The target was a DUF2795 domain-containing protein from Euryarchaeota, possibly a single domain of it, and the binder was a 118-residue nanobody.

Target sequence: MEEQLSTPSYQVYTKGIDYPKSKQELISYVKEKNAPDAVVRVMEAMEEKQFTSATDLARAFGEAKDRLEGRR

Starting nanobody: EVQLQASGGGLVQPGGSLRLSCAASGITVSSYITSWYRQAPGKQREVVATINKRGITFYQDSVEGRFTISRDMAKNTVYLQMNSLKPEDTAVYFCNAINLGYNGADYWGQGTQVTVSS

Predicted structure:
Amino acid sequence: MEEQLSTPSYQVYTKGIDYPKSKQELISYVKEKNAPDAVVRVMEAMEEKQFTSATDLARAFGEAKDRLEGRR
Amino acid sequence: EVQLQASGGGLVQPGGSLRLSCAASGITVSSYITSWYRQAPGKQREVVATINKRGITFYQDSVEGRFTISRDMAKNTVYLQMNSLKPEDTAVYFCNAINLGYNGADYWGQGTQVTVSS
């Protein structure tokens, strides 16, 4: 079990996923797994593309989260 | 108790403008990531505009250049200025305030209907 003090970990909700996946397919998958709203919100903010691997998703998730949590 | 009260929807002709307001009580809007979502009949709810805690704004591609999210700190209110409205902008619009923390809050306002029809 992973624990984060700021944003819940998304990785538990993407176990077993087969790539490639679109952004909407990823969102649907994690919603079926009852992912927290915070995880879904970060995924909604990711760029639109075909995601090719778990590493690709991790990069995009981190970038979206950084943008939402904000730099001026 | 936290309340988000969205208002300002209505019926407009294509090319028209509307300003939506989301008045907050129980929270300070600058302490949250605030967004406008919309949902058209038969479609998934989608985020159209966000202003983060530091005031940085970003938009869905389809509305960028036409919509502007802003906030008024004195009134504790988040706005969505919608210009050059198109029929595809027809939807119920919702305001949202969220923190992304593990125990973060996720607050939603009531929807306000926007209809763009000639």
């Amino acid at each position: 079990m992973e624990e984060q003090l700021s944003t819940p970990s998304y990785q538990v909700y993407t176990k077993g996923i087969d790539y490639p996946k679109s952004k909407q397919e990823l969102i649907s998958y994690v919603k079926e797994k009852n992912a927290p709203d915070a995880v879904v919100r970060v995924m909604e903010a990711m760029e639109e593309k075909q995601f090719t691997s778990a590493t690709d998703l991790a990069r995009a998730f981190g970038e979206a989260k950084d943008r939402l949590e904000g730099r001026r | 108790e936290v309340q988000l009260q969205a208002s300002g929807g209505g019926l407009v002709q294509p090319g028209g403008s509307l300003r939506l307001s989301c008045a907050a009580s129980g929270i300070t809007v600058s302490s949250y990531i605030t967004s406008w979502y919309r949902q058209a009949p038969g479609k998934q709810r989608e985020v159209v505009a966000t202003i983060n805690k530091r005031g940085i704004t970003f938009y869905q591609d389809s509305v960028e250049g036409r919509f502007t999210i802003s906030r008024d700190m004195a009134k504790n209110t988040v706005y969505l200025q919608m210009n050059s409205l198109k029929p595809e902008d027809t939807a119920v619009y919702f305001c949202n305030a969220i923190n992304l923390g593990y125990n973060g809050a996720d607050y939603w306002g009531q929807g306000t209907q926007v209809t763009v029809s000639s």

The target's site comprised helical residues Q24, D37, A38, R41, V42, E44, K65 and R67 to E69, with loops near both chain ends. Numbering is sequential along each chain, not by an antibody scheme. All structures and effects came from comparing computed interfaces, and none was measured.

## Candidate 1: Y102I

Y102I, in CDR3, was predicted to be tolerated, and the starting design remained the running best. The tyrosine had rested against target P8, whereas the isoleucine made a backbone-to-backbone hydrogen bond with target S6. The aromatic ring appeared dispensable.

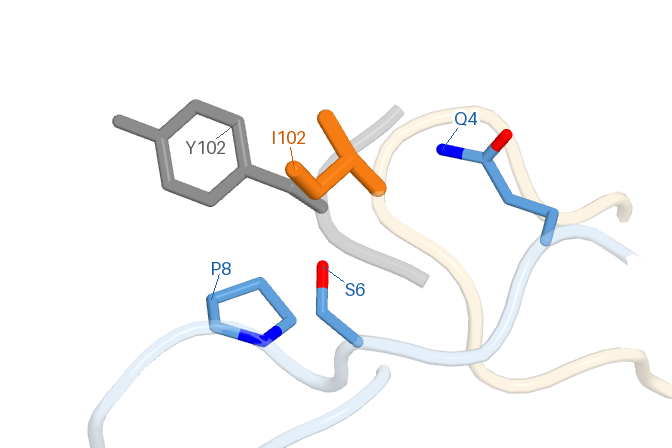
Y102I near target Q4, S6 and P8, with the old side chain gray, the new one orange and target residues blue. Each close-up shows one of several predicted models, with close polar atoms joined by dashes; the text goes by what most predictions agree on, which may be fewer bonds.

## Candidate 2: L100I

With L100I in CDR3, predicted affinity increased, making this the running best. Leucine had packed against target A38, V42, L68 and E69. Isoleucine traded V42 for R41 and added a backbone hydrogen bond to target T7, while binder V47 reached target E44. Branching nearer the backbone may have suited this partly hydrophobic patch.

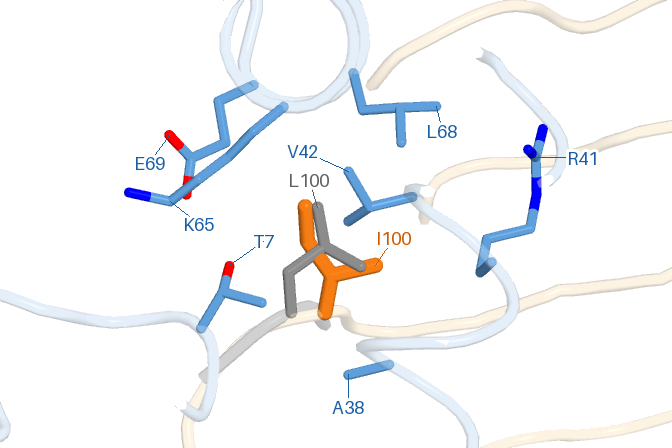
L100I with target T7, A38, R41, V42, L68 and E69.

## Candidate 3: D106S

D106S, also in CDR3, ranked higher and was carried forward with L100I. The aspartate had placed its negative charge beside target D37; serine stayed in contact and formed a hydrogen bond. Replacing repulsion with a small donor probably outweighed losses elsewhere, including the bond from binder Y37 to target R41.

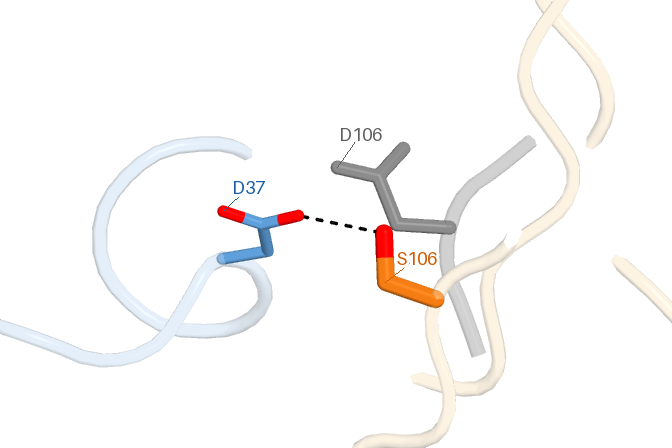
D106S beside target D37.

## Candidate 4: I56S

I56S in CDR2 left predicted affinity essentially unchanged and was not kept. Isoleucine had only grazed target G70, and serine found no stable partner, suggesting a peripheral position.

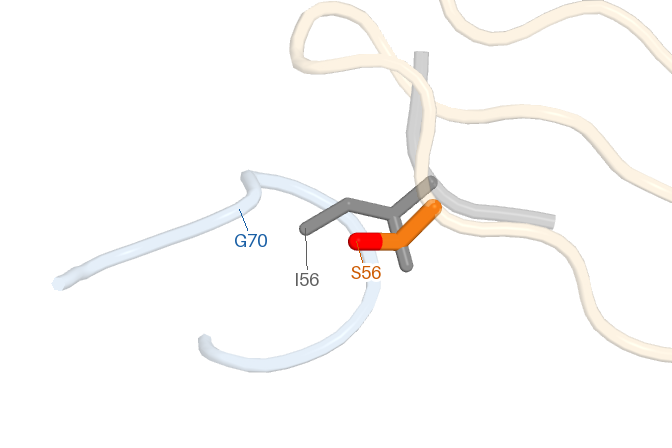
I56S near target G70.

## Candidate 5: I100Y

Predicted affinity was lower with I100Y, which was discarded. In the running best, isoleucine touched target A38, R41, V42, L68 and E69, and tyrosine kept all but R41. A large, flat ring probably fitted this patch less well than a compact aliphatic group.

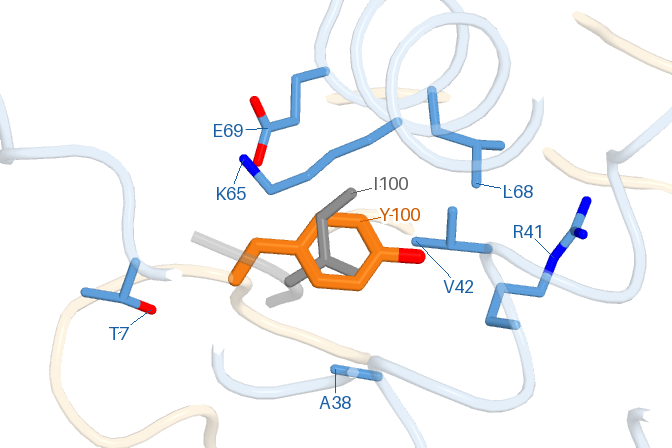
I100Y with target A38, R41, V42, L68 and E69.

## Candidate 6: I98W

I98W in CDR3 was predicted to be severely damaging. Isoleucine had sat against target D37, A38 and R41, while tryptophan touched R41 and L68. Binder I100 lost target A38, and hydrogen bonds from binder Q44 to target Q24 and binder T50 to target R41 disappeared. The indole seemed too bulky to let its neighbours settle.

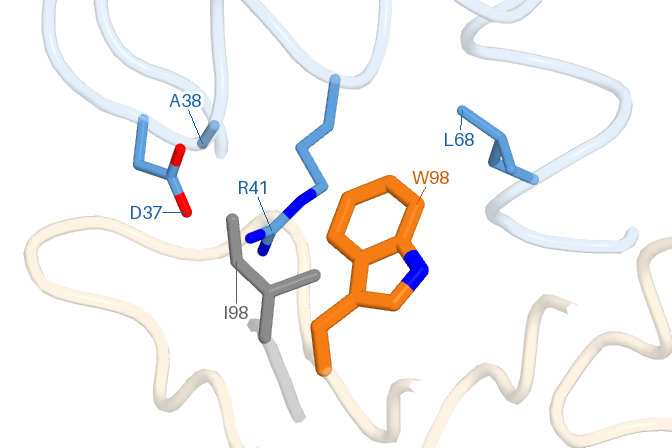
I98W with target D37, A38, R41 and L68.

## Candidate 7: F58Y/I100R/Y102R

F58Y/I100R/Y102R ranked far lower and was dropped. The original side chains had contacted target R67, the patch around L68, and E3, respectively, but the variant could not be placed reliably. A charge at the hydrophobic position 100 was a plausible cause, though it was not tested alone.

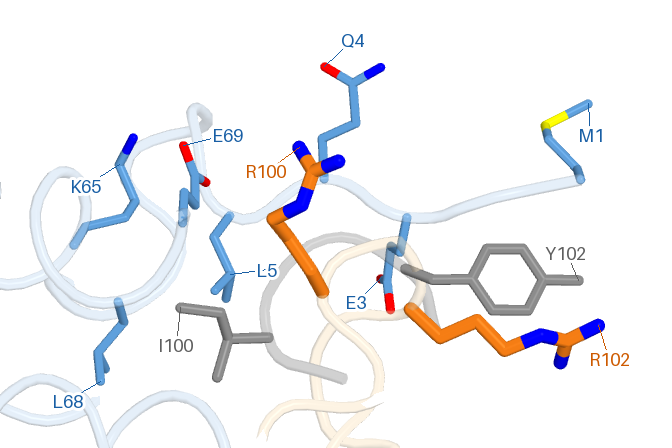
I100R/Y102R with target E3, Q4, L5, K65, L68 and E69.

## Candidate 8: T50P/F58M/G101L

Predicted affinity decreased sharply with T50P/F58M/G101L. In CDR2, proline still touched target R41 but lacked threonine's hydrogen bond to it, and methionine contacted target L68 where phenylalanine had contacted R67. In CDR3, leucine at 101 moved the backbone bond from target L5 to S6 and leaned on E69. The lost R41 bond may have mattered, but the three effects could not be separated.

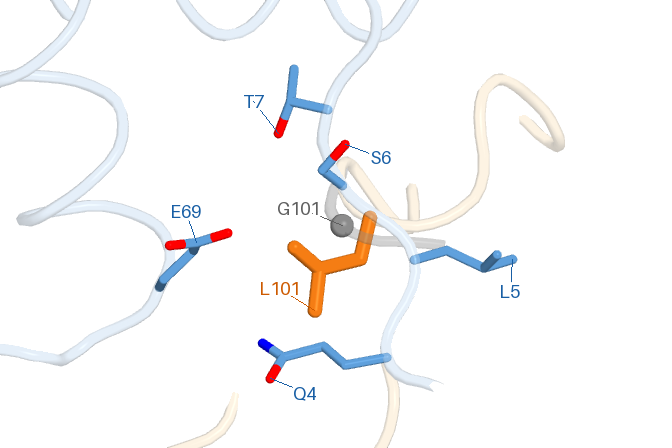
G101L with target L5, S6, T7 and E69.

## Candidate 9: I98E

I98E was predicted to be strongly damaging. Isoleucine's packing against target D37, A38 and R41 gave way to a complex with no dependable arrangement. Although R41 might have offered a salt bridge, glutamate probably suffered from being buried next to acidic D37.

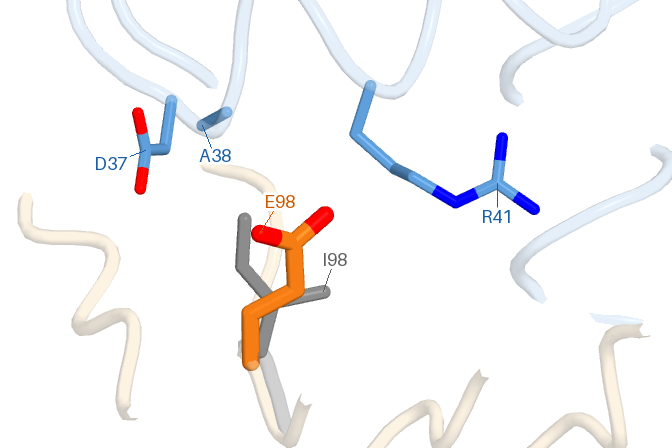
I98E laid onto the earlier design's pose, with target D37, A38 and R41.

## Candidate 10: F58D

F58D ranked level with the running best, which stayed in place. Phenylalanine had lain against target R67, while aspartate made no lasting contact, even with that opposite charge. The ring's packing therefore seemed to contribute little.

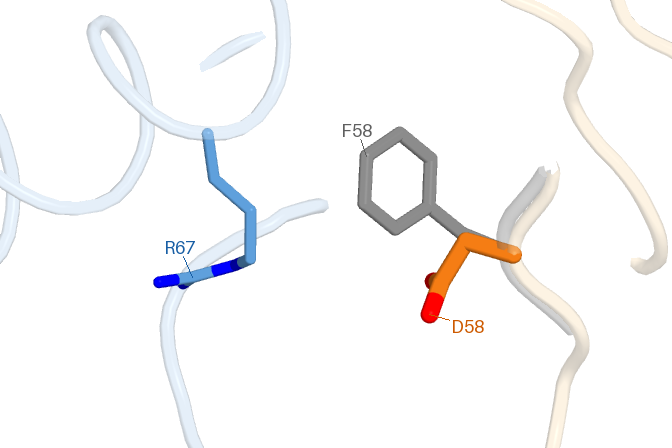
F58D near target R67.

## Candidate 11: Y102R

Y102R alone was predicted to be tolerated and was not adopted. Tyrosine's contact with target E3 was replaced by a backbone-to-backbone bond with target S6, which needs no particular side chain. This pointed to the other substitutions, or the combination, as the problem in candidate 7.

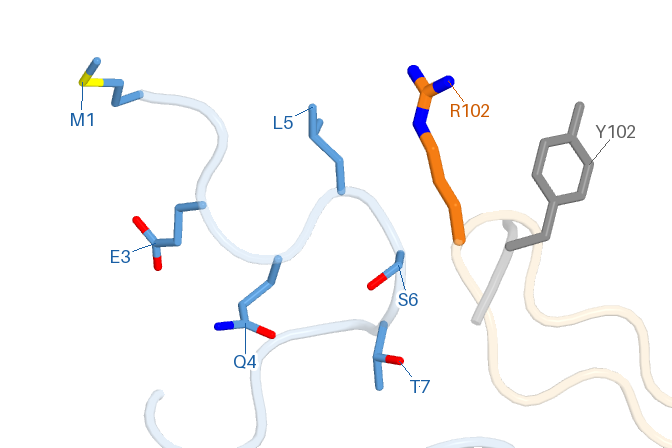
Y102R with target E3, Q4, L5 and S6.

## Candidate 12: I33V/F58Y/S106T

I33V/F58Y/S106T had lower predicted affinity. Valine in CDR1 kept the contact with target L68, and tyrosine kept target R67 while adding a hydrogen bond to the R72 backbone. Threonine, however, only brushed target D37 and lost serine's hydrogen bond. That loss was a reasonable suspect, although the shorter side chain at 33 could also have contributed.

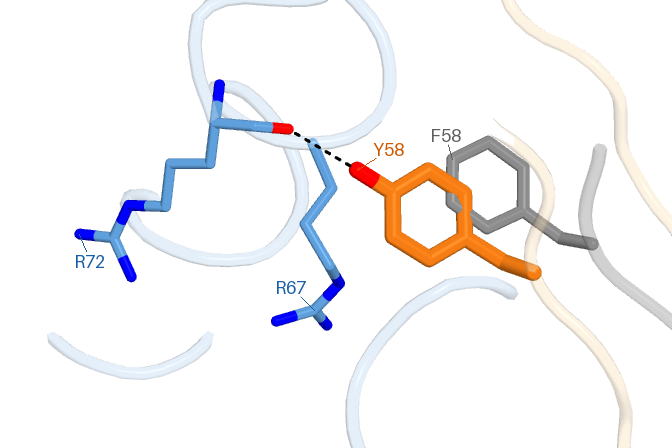
F58Y with target R67 and R72.

## Candidate 13: I98Y

I98Y ranked lower. Tyrosine retained only target R41 of isoleucine's partners, and the pose shifted. Binder R45 gained a salt bridge to target E44 but approached the like-charged R41. As with tryptophan, binder T50 lost its bond to target R41 and binder I100 lost target A38, again suggesting too little room for a ring.

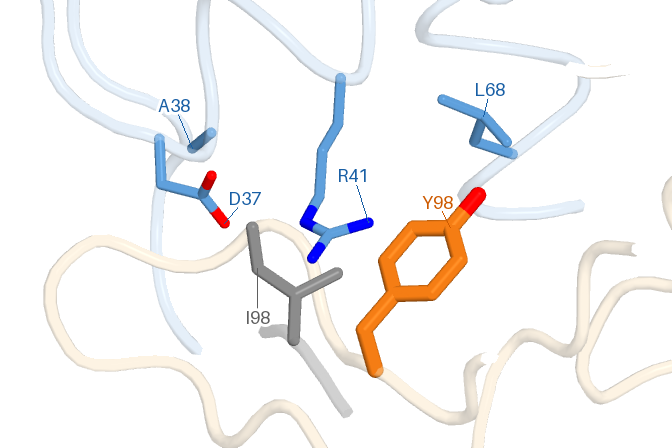
I98Y with target D37, A38, R41 and L68.

## Candidate 14: T50W/R54K/G101D

With T50W/R54K/G101D, predicted affinity was much lower. Tryptophan packed against target R41 and L68 but gave up threonine's hydrogen bond to R41. Lysine, in CDR2, preserved arginine's contacts with target G70. Aspartate at 101 lost the backbone bond to target L5 and brought a negative charge close to E69. Either the missing R41 bond or this repulsion could have driven the decline.

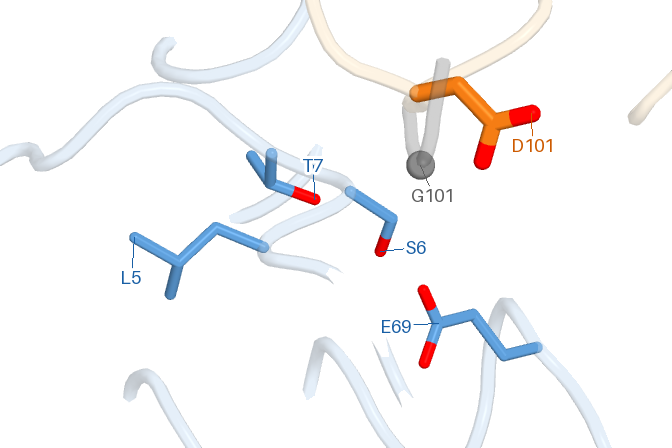
G101D with target L5, S6, T7 and E69.

## Candidate 15: S106Y

S106Y was predicted to be highly damaging. Tyrosine touched target D37 without serine's hydrogen bond. Binder I98 also came away from target D37 and R41, and binder Y37 from target E44, so the larger side chain probably pushed the surfaces apart.

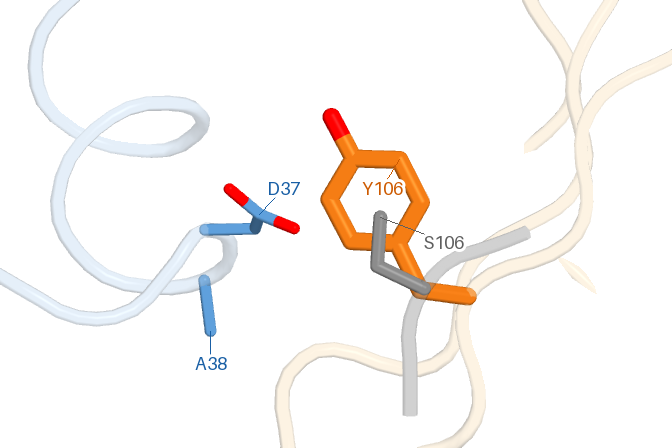
S106Y with target D37 and A38.

## Candidate 16: Y102F

Y102F made no appreciable difference to predicted affinity, and the running best stood. Both rings rested against target E3, so the hydroxyl appeared unimportant.

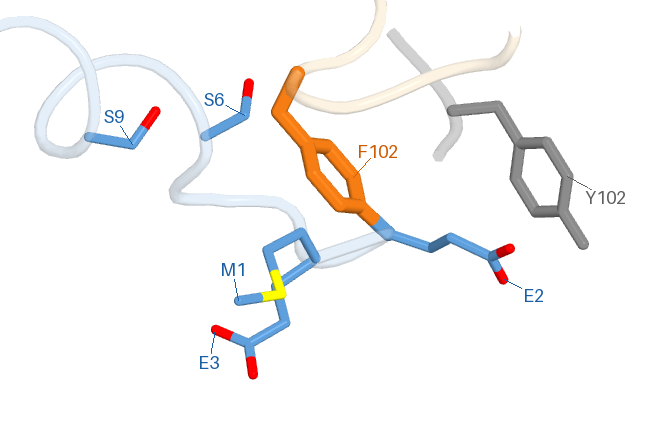
Y102F, with the old binder laid onto the new pose, near target E2, E3 and S6.

## Candidate 17: R54K/I56R/G101S

Predicted affinity was higher with R54K/I56R/G101S, which became the running best. Lysine kept the packing and hydrogen bond to the target G70 backbone, and arginine at 56 only skimmed target R67. Serine at 101 exchanged glycine's backbone bond to target L5 for a hydrogen bond to E69. A neutral donor beside that carboxylate was an attractive explanation, but no substitution here was isolated.

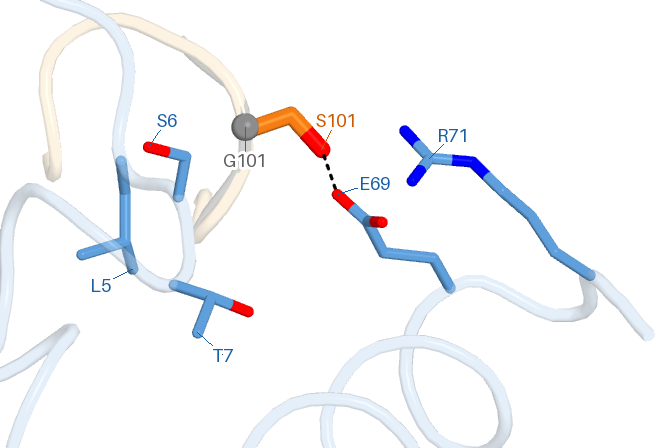
G101S with target L5, S6, T7, E69 and R71.

## The final design

The overall best, candidate 17, carried R54K/I56R/L100I/G101S/D106S. It ranked far higher than the start, and its predicted interface was moderately confident.

Final nanobody: EVQLQASGGGLVQPGGSLRLSCAASGITVSSYITSWYRQAPGKQREVVATINKKGRTFYQDSVEGRFTISRDMAKNTVYLQMNSLKPEDTAVYFCNAINISYNGASYWGQGTQVTVSS

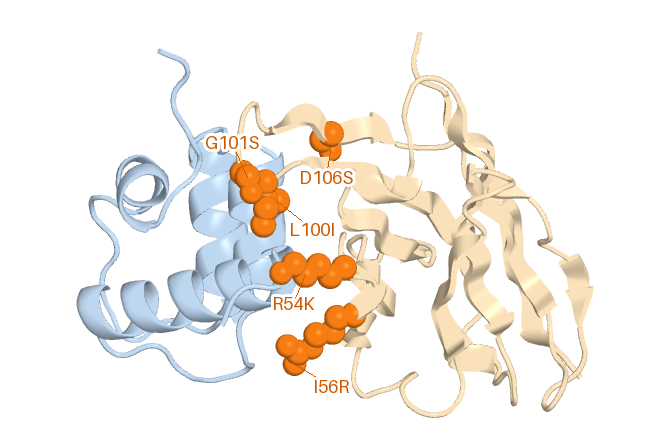
The final complex, with the target pale blue, the binder pale orange and side chains that differ from the start as orange spheres.

## What the target wanted

The predictions favored compact aliphatic side chains at the center of the interface: binder I98 against target D37, A38 and R41, and binder I100 against target A38, V42, L68 and E69. Aromatic rings ranked lower at both positions, as did glutamate at 98.

Beside the target's acidic residues, the predictions favored small neutral donors. Binder S106 bonded to target D37 and outranked both aspartate and tyrosine. Binder S101 bonded to target E69, although its support came only from a combined change. Acidic or bulky side chains looked best avoided at either position.

Around this core, binder S35 and T50 hydrogen-bonded to target R41, and both candidates that replaced T50, alongside other substitutions, ranked far lower. Binder I33, N52 and K54 held target R67 to G70, while framework Y37, Q44 and W108 bonded to target E44, Q24 and D37, respectively. Binder positions 56, 58 and 102 tolerated every single substitution tried, so the predictions favored spending design effort on shape at 98 and 100 and on hydrogen bonds to the charged target residues around them.